User: What surface of the phage major tail tube protein does this minibinder cover?

Target: MKVDNGTLNFRVYEDAVVFYGMAEVALPEVSMLAEEVKGGGIAGAFSGVFIGHTEAMSTTLNFRSVTADVTRLMEPRNHQIQLLASQQMWDSAAGEFKEVAVKHLLTGTPSKYSPGKLAPASPTETTIELAVTYFATFIDGVKKMEIDPINCIFFMNGKDWLAQTRRNIGM

Starting binder: DDDEEEERRLRRRFKRFLRRQLKKLKKALPAMKEQLKKGGFDDPEDAKAFRKIVDFFEGQRNQTAEILREQERQ

Advisor: Its two helices cover a largely hydrophobic stretch of strands and loops, along with part of a helix near the target's C-terminus. Every structure and outcome here is a computed prediction, with no binding measurements behind it.

User: In the binder's second helix, Ala49 rests against target Trp161. Tighter or looser binding after alanine 49 to glycine?

Advisor: Looser, by prediction. Glycine only grazes target Trp161 and Met32. Losing the methyl group probably costs both packing and helix stability.

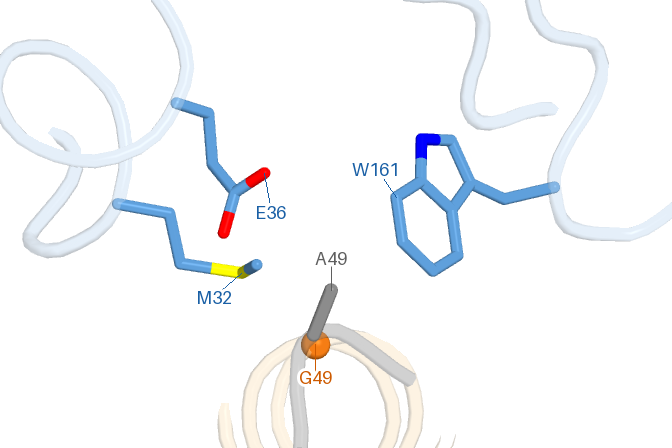
Alanine 49 to glycine near target Met32 and Trp161, with the old residue gray, the new one orange and the target's residues blue. Each close-up shows one of several predicted models, with close polar atoms joined by dashes; the discussion ignores those that don't recur across predictions.

User: Binder Phe56 contacts target Glu55, Met57, Ile147 and Phe154. Is phenylalanine 56 to glutamate harmful or helpful to the complex?

Advisor: Very harmful in the prediction, which finds no reliable placement for the binder. A charge is probably costly to bury in this mostly nonpolar patch.

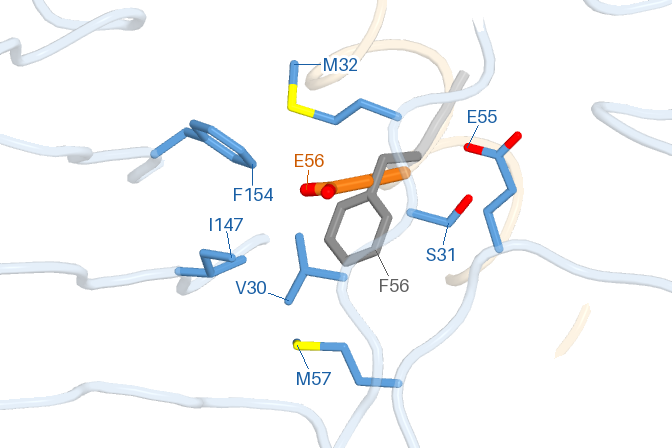
Phenylalanine 56 to glutamate, overlaid on the earlier pose near target Met57, Ile147 and Phe154.

User: Binder Asp46 forms a salt bridge with target Lys159 and touches Trp161. Aspartate 46 to leucine: keep or toss?

Advisor: Toss; predicted binding worsens sharply, and the docking becomes uncertain. Leucine cannot pair with the lysine, which may explain the loss.

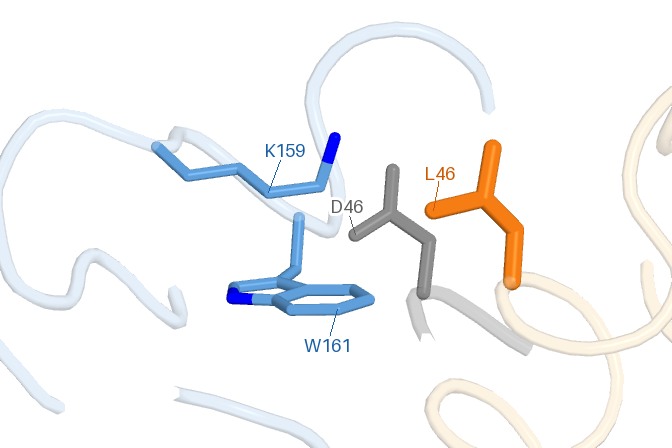
Aspartate 46 to leucine beside target Lys159 and Trp161.

User: This step combines phenylalanine 14 to asparagine, alanine 31 to serine and phenylalanine 57 to serine. Phe14 meets target Pro76, Arg77 and Thr109; Ala31 skims Thr165 and Ile169; Phe57 covers Pro149, Cys152, Phe154 and Leu162. Is the variant predicted to bind more strongly?

Advisor: No, it appears far weaker, with no dependable pose. Removing two aromatic rings probably strips away packing, though no single substitution can be blamed.

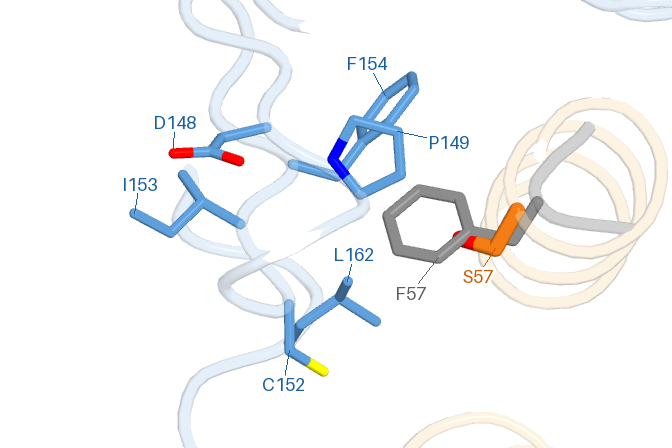
Phenylalanine 57 to serine, overlaid on the earlier pose near target Pro149, Phe154 and Leu162.

User: Binder Phe56 and Phe57 share target Phe154, while Gln60 touches target Pro149 and hydrogen-bonds to the Val132 backbone. Tighter or looser after phenylalanine 56 to tyrosine, phenylalanine 57 to tyrosine and glutamine 60 to glutamate?

Advisor: Much looser, as modelled, and the binder's position is unresolved. Together, two hydroxyls and a charge may be too polar for this surface.

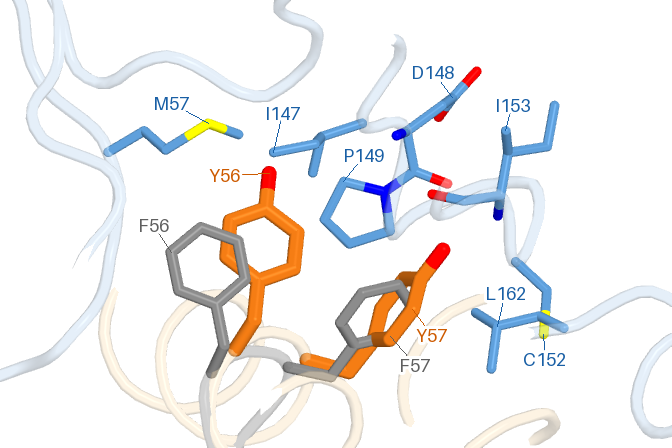
Phenylalanines 56 and 57 to tyrosine, overlaid on the earlier pose near target Met57, Ile147 and Pro149.

User: In the first helix, Phe14 lies against target Pro76, Arg77 and Thr109. Is phenylalanine 14 to tyrosine harmful or helpful?

Advisor: Neither; it is predicted to be roughly neutral and is not adopted. Tyrosine keeps those contacts and adds a hydrogen bond to Thr109, perhaps merely replacing one with water.

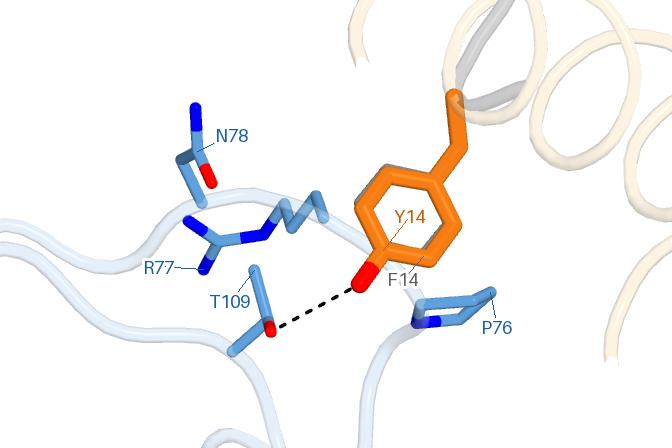
Phenylalanine 14 to tyrosine near target Pro76 and Thr109, with the old binder overlaid on the new pose.

User: Binder Leu25 touches target Pro149 and Ile150. Leucine 25 to alanine: keep or toss?

Advisor: Either, since computed binding is about the same, so the starting design remains the current lead. Alanine makes no lasting contact, but binder Phe17 reaches target Ile150 and binder Lys24 hydrogen-bonds to Asn151, possibly compensating.

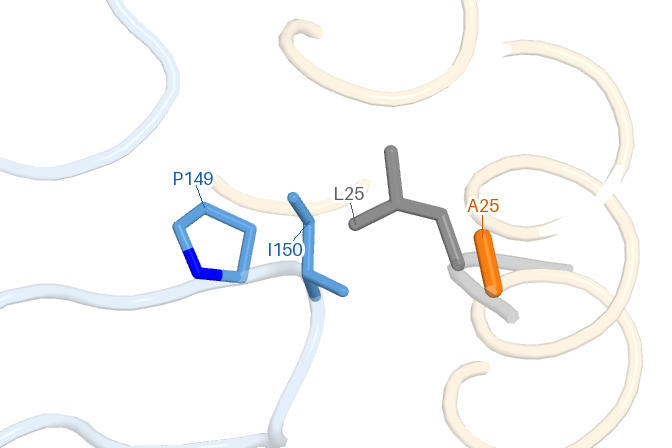
Leucine 25 to alanine beside target Pro149 and Ile150.

User: Take phenylalanine 14 to histidine, lysine 52 to glutamine and glutamine 60 to isoleucine. Phe14 sits on the target's Pro76 patch, while Lys52 and Gln60 hydrogen-bond to the target backbone at Met32 and Val132, respectively. Is stronger binding predicted?

Advisor: Yes, and this becomes the current lead. His14 keeps its patch and hydrogen-bonds to target Thr109. Gln52 and Ile60 lose the backbone bonds but still touch target Met32 and Pro149. Isoleucine may suit the nonpolar proline ring, but the three contributions cannot be separated.

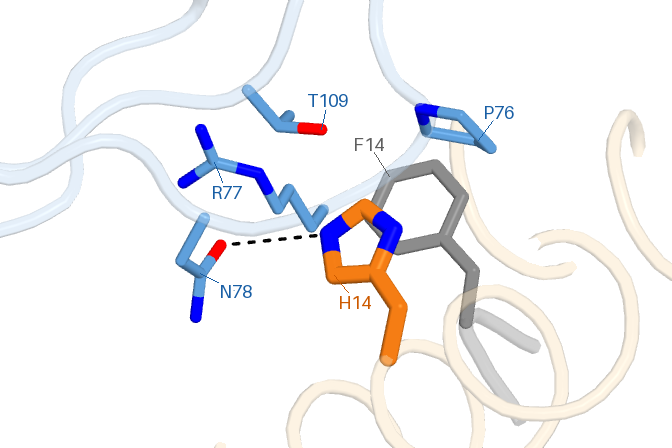
Phenylalanine 14 to histidine among target Pro76, Arg77 and Thr109.

User: Binder Met32 nestles against target Leu162 and Thr165. Tighter or looser after methionine 32 to tryptophan?

Advisor: Far looser is the expectation, and no trustworthy pose emerges. The rigid indole is probably too bulky for a space that accommodates flexible methionine.

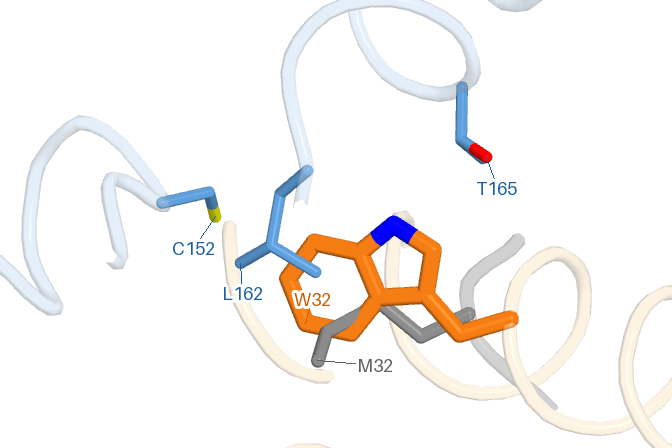
Methionine 32 to tryptophan near target Cys152, Leu162 and Thr165.

User: Binder Gly59 only brushes target Thr54 and Ala56. Is glycine 59 to alanine harmful or helpful?

Advisor: Helpful, by prediction, so it joins the current lead. Ala59 meets target Glu55, binder Gln52 reaches target Phe50, and binder Phe56 gains contact with Glu55 and Ala56. The methyl group likely fills a small gap and steadies the helix.

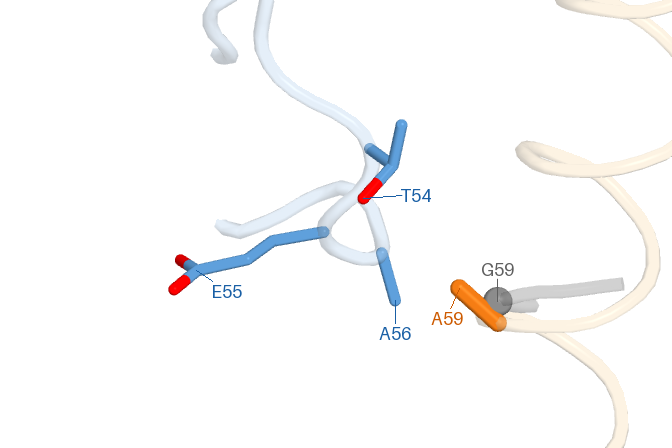
Glycine 59 to alanine beside target Thr54, Glu55 and Ala56.

User: Binder Arg11 leans on target Pro76. Arginine 11 to methionine: keep or toss?

Advisor: Toss; modelled binding worsens. Methionine still touches Pro76, but binder His14 loses its hydrogen bonds to target Thr109 and the Pro76 backbone, and binder Ile67 leaves Thr109. Arginine may help position its neighbors.

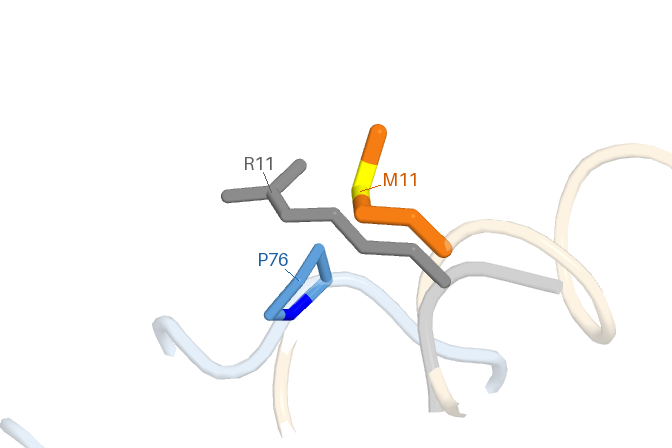
Arginine 11 to methionine beside target Pro76.

User: Binder Phe50 contacts target Leu162. Is the phenylalanine 50 to leucine variant predicted to bind more strongly?

Advisor: No, it appears to bind more weakly. Leucine hardly reaches Leu162, and binder Gln35 loses contact with target Gln164 and its bond to the Thr165 backbone. The larger ring probably braces this end of the interface.

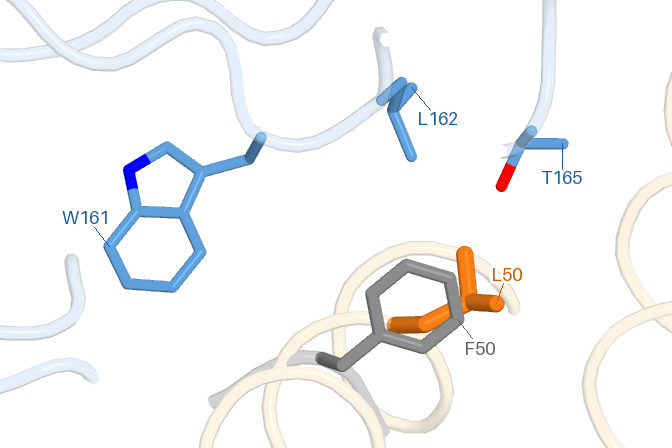
Phenylalanine 50 to leucine near target Trp161, Leu162 and Thr165.

User: Binder Met32 touches target Leu162 and Thr165; Phe57 touches Pro149, Phe154 and Leu162; Ile60 touches Ala56 and Pro149. Tighter or looser after methionine 32 to isoleucine, phenylalanine 57 to histidine and isoleucine 60 to phenylalanine?

Advisor: Much looser, as computed. Ile32 adds target Cys152, and Phe60 meets Thr133, Pro149 and Ile150, but His57 retains only Pro149. Lost hydrophobic packing at 57 is a plausible cause, though this step does not isolate it.

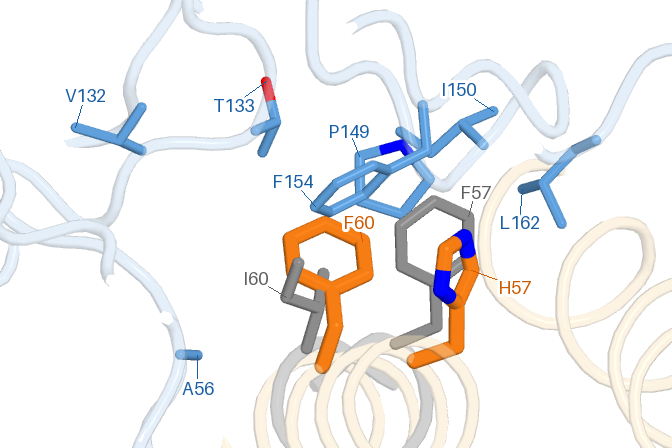
Isoleucine 60 to phenylalanine and phenylalanine 57 to histidine near target Thr133, Pro149 and Phe154.

User: Binder Gln52 rests on target Phe50. Is the reversal, glutamine 52 to lysine, harmful or helpful?

Advisor: Harmful in the prediction, even though lysine touches target Met32 and forms a salt bridge with Glu35. Binder Phe56 and Ile67 lose target Ala56 and Thr109, respectively, but the contacts do not clearly explain the result.

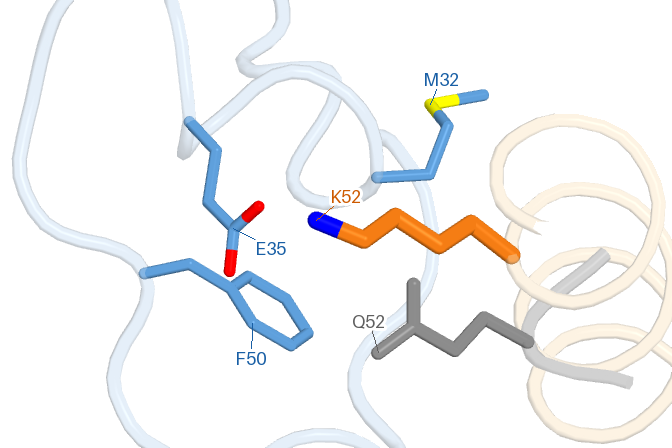
Glutamine 52 to lysine near target Met32, Glu35 and Phe50.

User: Binder Arg11 touches target Pro76, Lys24 touches Ile150, and Phe56 spans Glu55, Ala56, Met57, Ile147 and Phe154. Arginine 11 to glutamine, lysine 24 to arginine and phenylalanine 56 to tryptophan: keep or toss?

Advisor: Toss; expected binding falls steeply. Gln11 and Arg24 keep their partners, while Trp56 trades target Glu55 and Ala56 for Val30, and binder Gln52 loses target Phe50. The larger ring may shift the helix, although losing Arg11 could also matter.

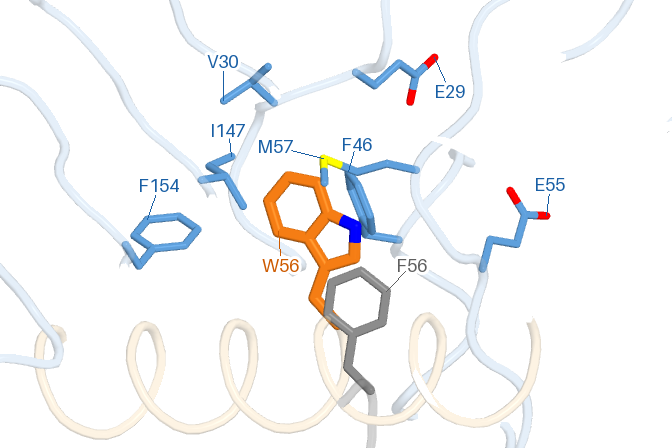
Phenylalanine 56 to tryptophan among target Val30, Met57, Ile147 and Phe154.

User: Binder Phe57 bridges target Pro149, Phe154 and Leu162. Is phenylalanine 57 to valine predicted to strengthen binding?

Advisor: No, it appears to weaken it. Valine holds only Pro149, suggesting that a hydrophobic side chain here also needs enough reach.

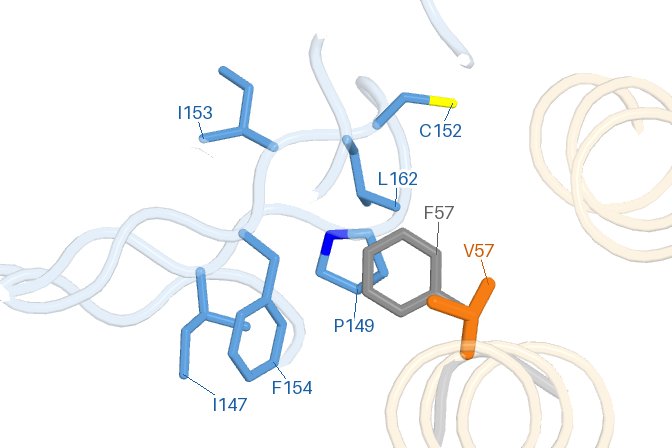
Phenylalanine 57 to valine near target Pro149, Phe154 and Leu162.

User: In the first helix, Ala28 touches target Cys152. Tighter or looser after alanine 28 to asparagine?

Advisor: Tighter, by prediction, and it enters the current lead. Asn28 keeps Cys152 and hydrogen-bonds to the target backbone at Pro149 and Ile150, while binder Leu25 regains Ile150. The amide probably anchors the helix to this loop.

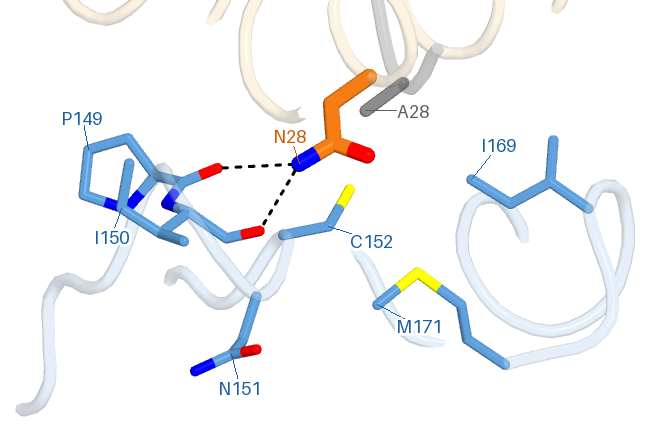
Alanine 28 to asparagine beside target Pro149, Ile150 and Cys152.

User: Which design is best overall?

Advisor: The one carrying His14, Asn28, Gln52, Ala59 and Ile60. Its interface is confidently modelled, and its predicted binding is far better than the starting design's.

Final binder: DDDEEEERRLRRRHKRFLRRQLKKLKKNLPAMKEQLKKGGFDDPEDAKAFRQIVDFFEAIRNQTAEILREQERQ

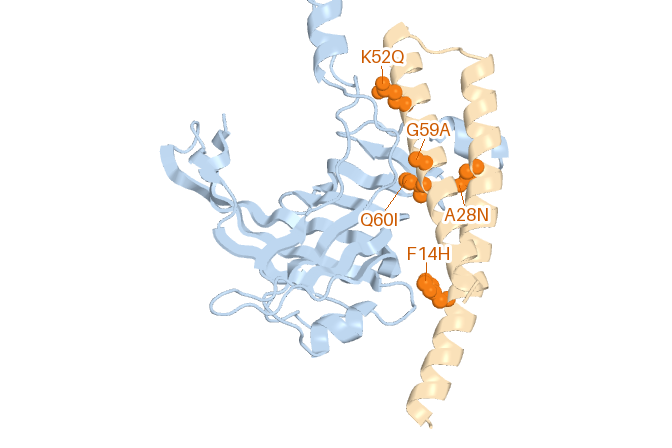
The final complex, with the target pale blue, the binder pale orange and the changed side chains as orange spheres.

User: What does this target want from a binder?

Advisor: The predictions favor a hydrophobic center: phenylalanines at binder positions 56 and 57 over target Ile147 and Phe154, with binder Phe50 and flexible Met32 against target Leu162. Alanine does better than glycine at 49 and 59, and glutamine better than lysine at 52.

Around that center, they favor polar side chains with specific partners: Asp46 for target Lys159 and Asn28 for the backbone of target Pro149 and Ile150. Arg11 is preferred to methionine beside target Pro76. His14 and Ile60 fit too, though their benefit is seen only in combination.

They argue against a charge at 56, smaller side chains at 50 or 57, a bulky ring at 32, and giving up the salt bridge at 46.